A tryptophan stood on a helical face of the target, a plant (Mesangiospermae) eIF3a PCI domain-containing protein, among leucines and the long side chains of arginines and lysines. A 65-residue minibinder, two helices joined by a loop, lay across this face. All structures and outcomes described here were computed predictions, untested by experiment.

Target sequence: MSSFVKPENALKRAEELINVGQKQDALQALHDIITSKRSRAWQKTLERIMFKYIELCVDMRRGRFAKDGLIQYRIVCQQVNVTSLEEVIKHFMHLSTEKAEQARSQAEALEEALDVDDLEADKRPEDLMLSYVSGEKGKDRSDRELVTPWFKFLWETYRTVLEILRNNSKLEALYAVISLLKTYREAFTVK

Starting binder: SLEYNLKMREPIEEAQRIIEEYIREEEESPDGDPEVLEAQRRMRDLLNEMYADTERKIEEERRRQ

Co-folded model of the target and the binder:
Amino acid sequence: MSSFVKPENALKRAEELINVGQKQDALQALHDIITSKRSRAWQKTLERIMFKYIELCVDMRRGRFAKDGLIQYRIVCQQVNVTSLEEVIKHFMHLSTEKAEQARSQAEALEEALDVDDLEADKRPEDLMLSYVSGEKGKDRSDRELVTPWFKFLWETYRTVLEILRNNSKLEALYAVISLLKTYREAFTVK
Amino acid sequence: SLEYNLKMREPIEEAQRIIEEYIREEEESPDGDPEVLEAQRRMRDLLNEMYADTERKIEEERRRQ
């Protein structure tokens, strides 16, 4: 090992790569630092890397990368700074929920736009029939196709959090997941 | 510890009840999504494993008393 990229420099490079649209390269650069044998001690810069890394993972729906990074970060934080791990995990759950809410809102906005055609009752019959058929079929598929990738990712996020905390889980983390499960029903389930 | 594991039972049972309701709703929906359903079932399986582990640890600790 002839060189070691300092965490501060890796974070700067990742931010530059993101700015030019090379998110996969940024993700890999941060991943390499997080999993490095030289990243065994907790430090504030590593925490900043973890936050950026989780943001990338959620944005790109890379759940396995998020899990691998959190497993390594749990080792780093163990008996040194457990609060930092909890903050990163809370951020992970928050971002995943936010993405699912955004997807749901986009689907609802599409449904509302299709329903506005009710004010155009004087339209030609073929336009009304097409709007009706498209609206019904589009509503069902729009809800599923627009939200399914993010709802699946959200469920996988809940599972990942429990897996990371399973053997050394704090009771508070389990209650947090339960709260999210209840919030999911209230926010995302149609009556 | 015994106290920790005893405190874990109720939250896991609550999560199990909630996930079973989600699974049933997705199964019964005519437009149910098999990918979402699979993710929910994997979550249920993990909760079931956690519950069994918790019960096993409680039994082990009680035998040591």
């Amino acid at each position: 090992m002839s060189s070691f990229v300092k965490p501060e420099n890796a974070l700067k490079r990742a931010e530059e790569l993101i700015n030019v649209g090379q998110k996969q390269d940024a993700l890999q650069a941060l991943h390499d630092i997080i999993t490095s044998k030289r990243s065994r001690a907790w430090q504030k810069t590593l925490e900043r890397i973890m936050f950026k890394y989780i943001e990338l993972c959620v944005d790109m729906r890379r759940g396995r990368f998020a899990k691998d990074g959190l497993i390594q970060y749990r080792i780093v934080c163990q008996q040194v700074n457990v609060t930092s791990l909890e903050e990163v995990i809370k951020h992970f759950m928050h971002l995943s929920t936010e993405k699912a809410e955004q997807a749901r809102s986009q689907a609802e906005a599409l449904e509302e736009a299709l329903d506005v055609d009710d004010l155009e009752a004087d339209k030609r019959p073929e336009d009304l029939m097409l709007s009706y058929v498209s609206g019904e079929k589009g509503k069902d598929r729009s809800d599923r196709e627009l939200v399914t990738p993010w709802f699946k990712f959200l469920w996988e996020t809940y599972r990942t959090v429990l897996e990371i905390l399973r053997n050394n889980s704090k009771l508070e983390a389990l209650y947090a997941v339960i709260s999210l499960l209840k919030t999911y029903r209230e926010a995302f389930t149609v009556k | 510890s015994l106290e920790y594991n005893l405190k874990m039972r109720e939250p896991i049972e609550e999560a199990q009840r909630i996930i079973e309701e989600y699974i049933r709703e997705e199964e019964e929906s005519p437009d149910g999504d098999p990918e979402v359903l699979e993710a929910q079932r994997r979550m249920r399986d993990l909760l079931n494993e956690m519950y069994a582990d918790t019960e096993r640890k409680i039994e082990e600790e009680r035998r040591r008393q």

The binder's first helix ran past target L171, L174, K182 and R185, while its second crossed K152, R159, L162 and R166. Both reached the tryptophan, W155. Each variant was built on the working design, the best found up to that point, and compared with it.

The first variant changed A to V at position 39, where the alanine only grazed target K152 and W155. The predicted effect on binding was a loss. Valine pressed against both residues and E156, so added contact was not enough. Its branched side chain may have crowded a close approach between helices.

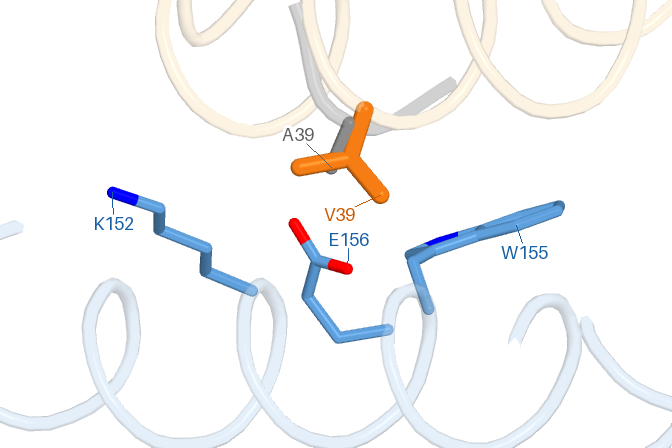
A to V at binder position 39 beside target K152, W155 and E156, with the old side chain gray, the new one orange and target residues blue. Throughout, dashed lines are the polar contacts of just the one model drawn; only those that persist from model to model count as bonds in the text.

Next came P to F at position 11, whose proline rested on target L174 and Y175. The binder was predicted to be far looser, and the proline stayed. No reliable pose emerged, so the new contacts were unknown. A large aromatic ring may simply not have fitted where the compact proline sat.

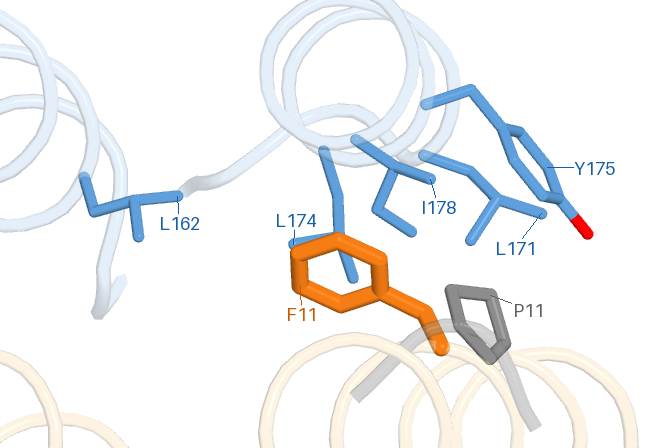
P to F at position 11, overlaid on the earlier pose, with target L171, L174 and Y175.

The substitution M to I at position 43 replaced a methionine lying against target Y158, R159 and L162. With it, the modelled complex was less stable. Isoleucine touched W155 and R159 but not Y158 or L162. Because it branches next to the backbone, it probably adapted less well than flexible methionine.

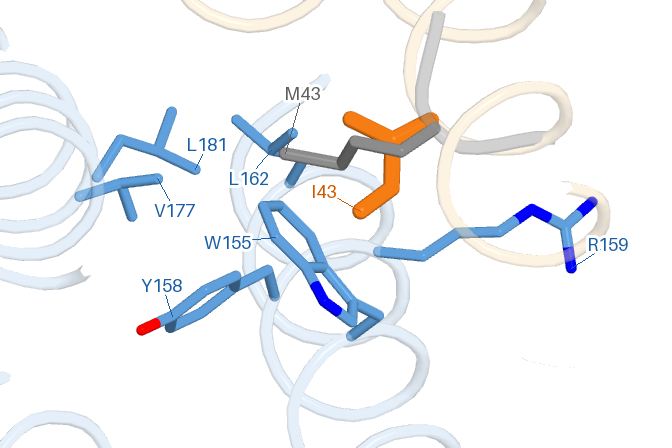
M to I at position 43, with target W155, Y158, R159 and L162.

The following variant carried E to D at position 26, a glutamate with no lasting contact with the target. Predicted affinity improved, and this became the working design. The aspartate made no lasting contact either, and a few contacts elsewhere disappeared, so the interface did not explain the gain.

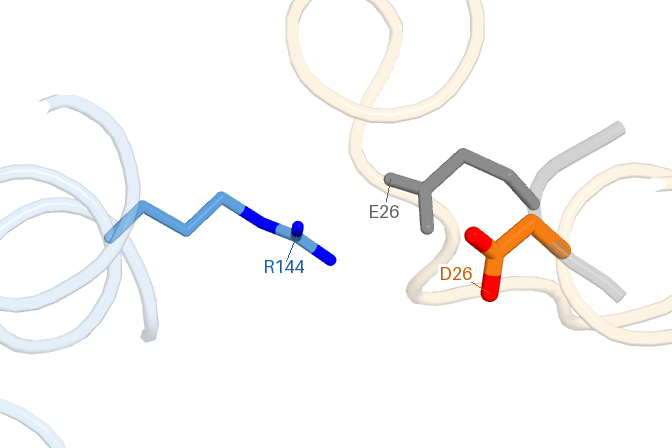
E to D at position 26, with target R144.

Two substitutions then came together, Y to R at position 4 and A to T at position 39. The tyrosine had hydrogen-bonded to the backbone of target N167 and leaned on N168, while the alanine met K152. The pair decreased the computed affinity and was dropped. Arginine only brushed N168, and threonine lay against W155 and E156. Threonine is branched like valine and may have caused similar crowding, but the two effects could not be separated.

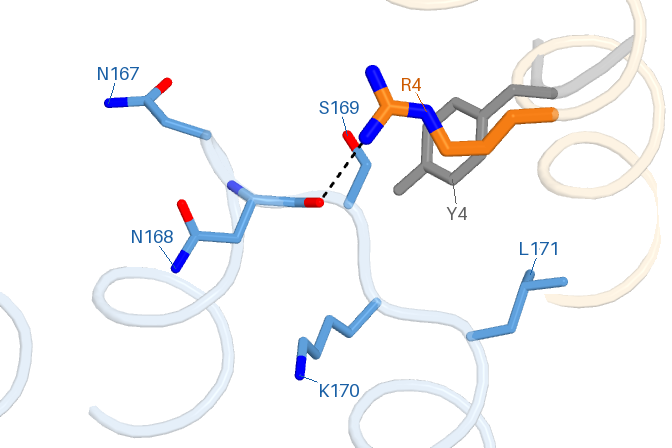
Y to R at position 4, with the target loop residues N167, N168 and S169.

M to I at position 43 was tried again, now with D26 in the binder and the methionine touching target W155, Y158, R159 and L162. The predicted grip was far looser than before. Isoleucine kept all of these except L162, which it had also missed earlier. New contacts elsewhere did not compensate, again suggesting that its shape suited the site poorly.

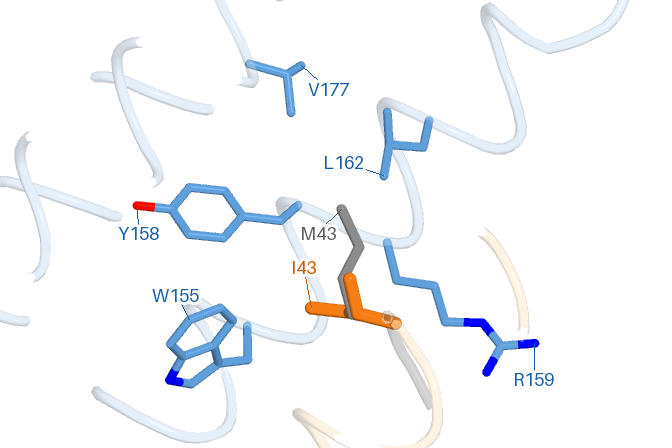
M to I at position 43 in the D26 binder, with target W155, Y158, R159 and L162.

Another variant changed M to R at position 8, where methionine lay on target K170 and L171. The computed result for binding was a gain, and R8 joined the working design. Arginine hydrogen-bonded to the backbone of target R166 and lay along L171 and L174, while binder L47 came onto L162. The likely advantage was a side chain that covered the leucines with its stem and offered a hydrogen bond at its tip.

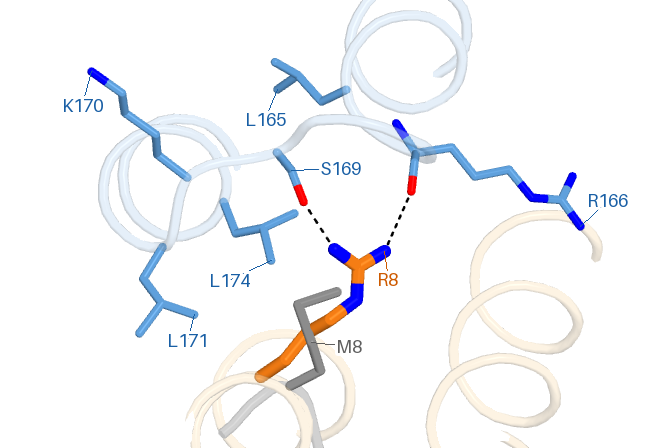
M to R at position 8, with target R166, K170, L171 and L174.

D to A at position 33 was paired with E to F at position 35. The aspartate, in the binder's loop, had hydrogen-bonded to target T148, and the glutamate had touched T148 and formed a salt bridge with K152. This binder was expected to be much looser and was set aside. Alanine lost touch with the target, and phenylalanine met T148 and K152 without a charge to pair with the lysine. Farther off, binder E21 and Y22 lost their polar links to R185. Removing neighboring polar anchors probably did the damage, though the share of each was unknown.

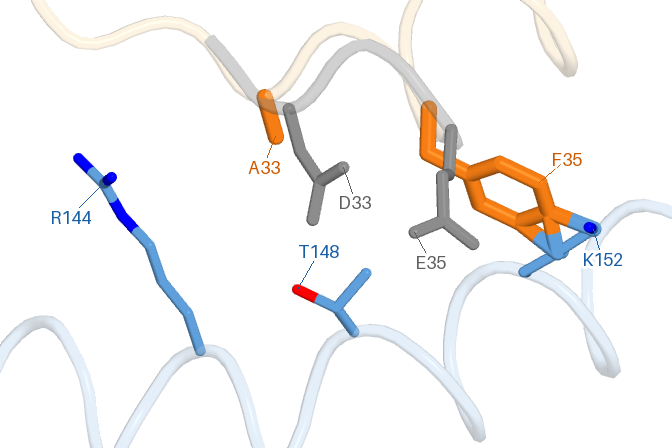
D to A at position 33 and E to F at position 35, with target R144, T148 and K152.

K to R at position 7 came with I to V at position 18. The lysine had rested on target L171, and the isoleucine on L181 and K182. The modelled complex was about as stable as before, so the working design stood. Arginine only skimmed L171, valine kept the isoleucine's partners, and binder A15 reached I178. These conservative changes apparently preserved enough of the packing.

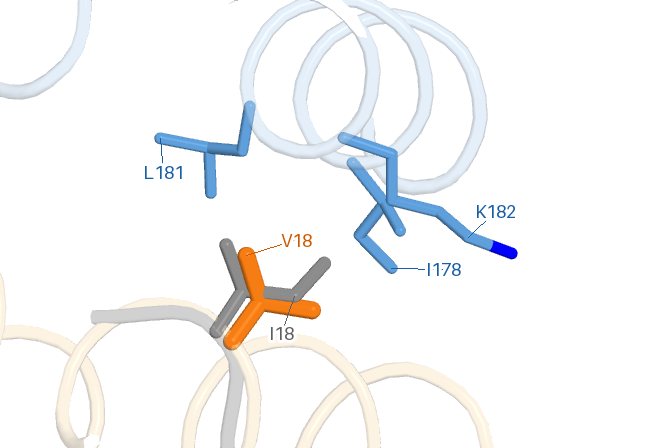
I to V at position 18, with target I178, L181 and K182.

Y to R at position 4 was then tested alone. By now the tyrosine hydrogen-bonded to the backbone of target S169 and touched L171. Predicted affinity was essentially unchanged, and tyrosine was retained. Arginine lay against S169, while binder R8 gained a hydrogen bond to the backbone of N168. This pointed toward T39 as the cause of the earlier pair's loss, although the binder had acquired R8 in between.

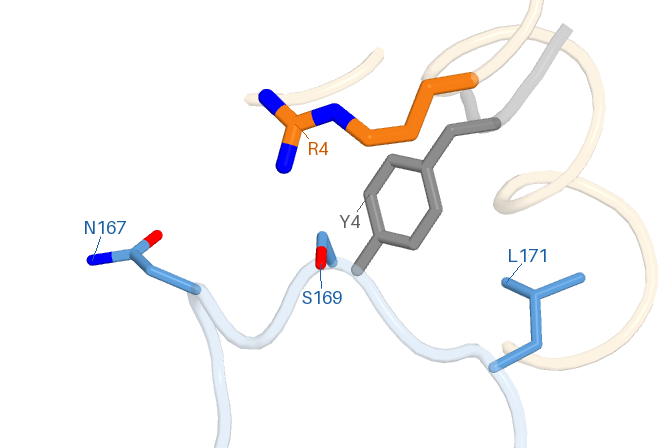
Y to R at position 4, with target N167, S169 and L171.

The next variant combined M to P at position 43 with E to D at position 49. The methionine had contacted target W155, Y158, L162 and L181, and the glutamate had formed a salt bridge with R166. Together the substitutions increased the predicted affinity, and both were carried forward. Proline sat against W155 and R159, and the shorter aspartate hardly reached R166. Binder I19 gained contact with L181, and E35 and A39 with K152. A compact residue at 43 may have let the helices settle more snugly, but neither substitution could be credited alone.

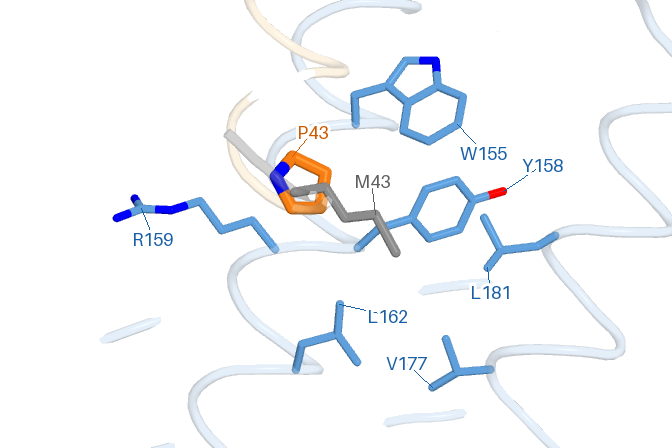
M to P at position 43, with target W155, Y158, R159, L162 and L181.

E to Q at position 25 replaced a glutamate that formed a salt bridge with target R185. The computed grip was neither clearly tighter nor looser, and glutamate stayed. Glutamine only grazed T189, and binder E21 also lost its bridge to R185. These charge pairs seemed to contribute little, perhaps because water competed for them.

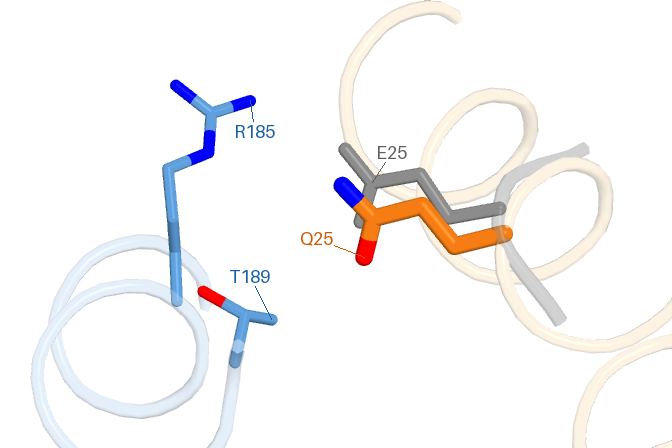
E to Q at position 25, with target R185 and T189.

I to L at position 19 altered a residue resting on target W155 and L181. The prediction for binding was no real change, and isoleucine was kept. Leucine held W155 but not L181, suggesting that either hydrophobic shape could serve beside the tryptophan.

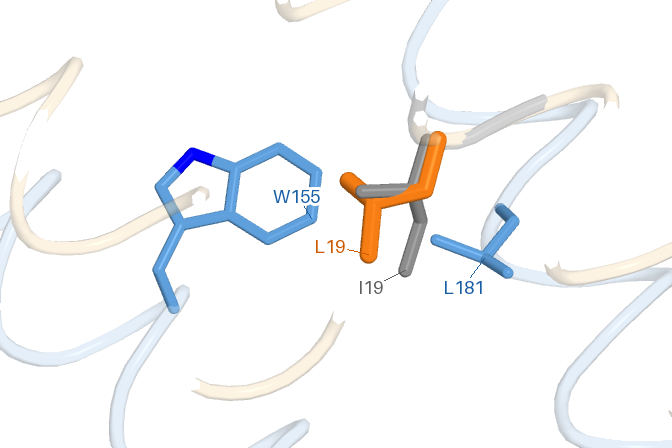
I to L at position 19, with target W155 and L181.

P to A at position 43 removed the ring that lay against target W155 and R159. The binder was predicted to be on par with the working design, which kept its proline. Alanine touched only W155, and some nearby contacts with K152 and E156 lapsed. Proline's ring was thus apparently unnecessary, and the earlier trouble with isoleucine probably reflected its branched bulk more than lost contact with L162, which proline and alanine also lacked.

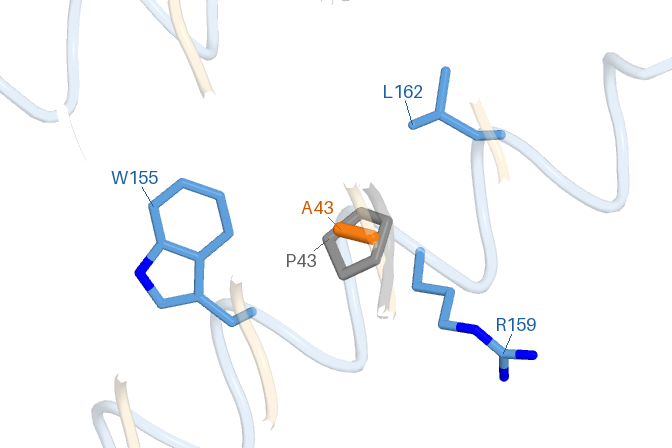
P to A at position 43, with target W155, R159 and L162.

K to H at position 7 changed a lysine that now scarcely met target L171. The complex was expected to be about as stable as before, and lysine remained. Histidine only brushed L171 and Y175, while binder Y4 and R8 gained hydrogen bonds to the backbone of N168. Position 7 seemed too peripheral to matter much.

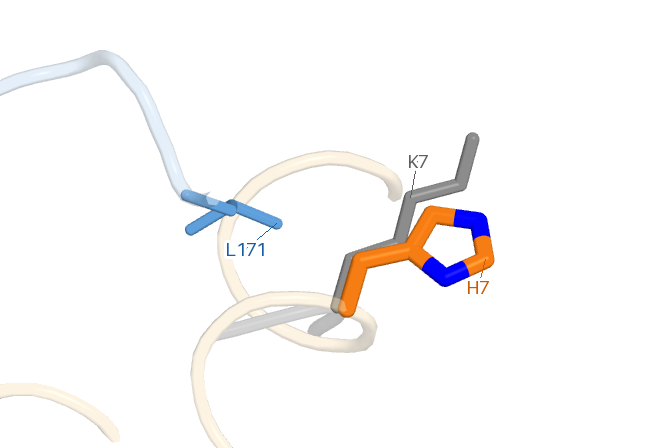
K to H at position 7, with target L171.

A to L at position 39 was combined with L to W at position 46. The alanine had touched target K152, and the leucine L162, E163 and R166. Predicted affinity was sharply reduced, and the pair was rejected. The binder adopted a different pose, with L39 on target V82 and K170, and W46 among K90, M93, L174, V177 and I178. The original arrangement probably could not accommodate the combined bulk.

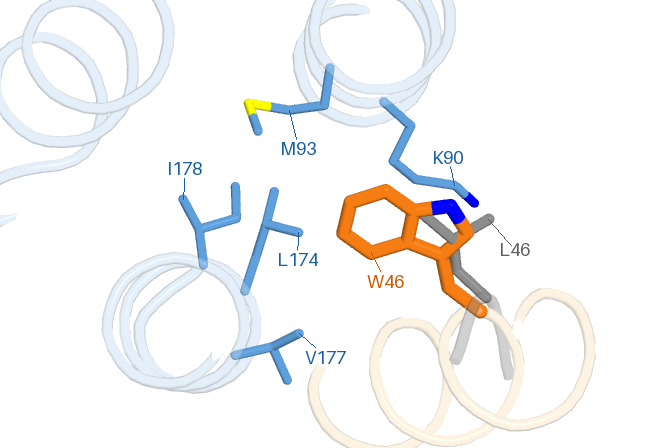
L to W at position 46, with the earlier binder overlaid on the variant's pose, near target K90, M93, L174, V177 and I178.

R to Y at position 8 replaced the arginine that hydrogen-bonded to target S169 and the backbone of R166 while covering L171 and L174. The substitution did not appreciably alter the computed affinity, and arginine stayed. Tyrosine reproduced all these contacts, which suggested that reach and a hydrogen-bonding tip mattered more than positive charge.

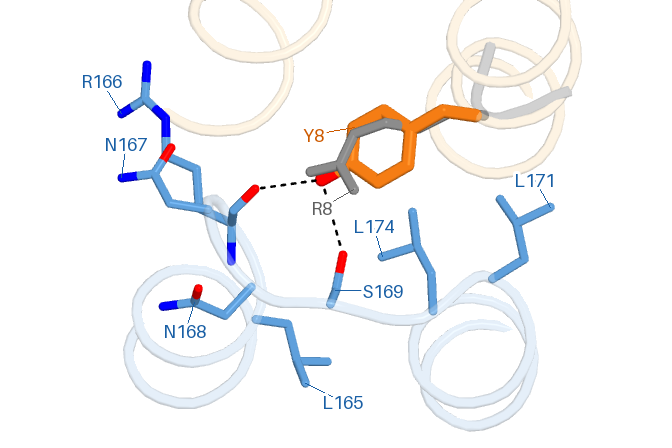
R to Y at position 8, with target R166, S169, L171 and L174.

The best design overall carried M to R at position 8, E to D at position 26, M to P at position 43 and E to D at position 49. It was predicted to bind far better than the starting binder, with a confidently modelled interface.

Final binder: SLEYNLKRREPIEEAQRIIEEYIREDEESPDGDPEVLEAQRRPRDLLNDMYADTERKIEEERRRQ

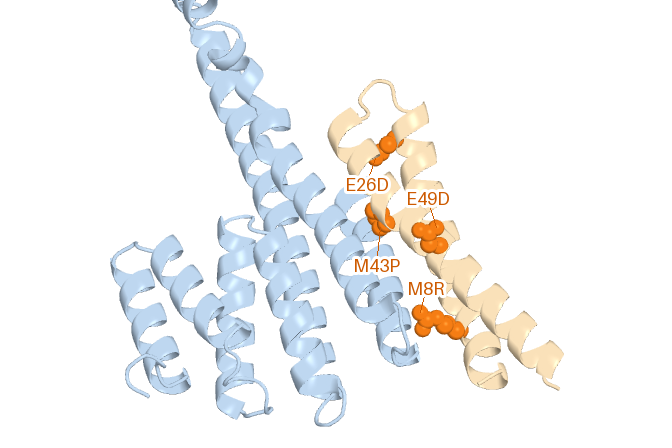
The final complex, with the target pale blue, the binder pale orange and side chains that differ from the start as orange spheres.

Against this target, the predictions favored close packing around W155 and the nearby leucines, with polar anchors at either end. Binder position 8 did best with a long hydrogen-bonding side chain, arginine or tyrosine, spanning target L171 and L174. Compact residues suited the close approaches: proline at 11, alanine at 39, and proline or alanine at 43. Binder I18, I19, Y22, L46 and M50 supplied hydrophobic contact, although Y22 and M50 were never varied. D33 and E35, facing target T148 and K152, were worth keeping together, as was the aspartate at 26, for reasons that remained unclear. Positions 4, 7 and 25 were more forgiving. The changes to avoid were phenylalanine at 11, isoleucine at 43, larger side chains at 39, alone or with tryptophan at 46, and the joint loss of the acids at 33 and 35.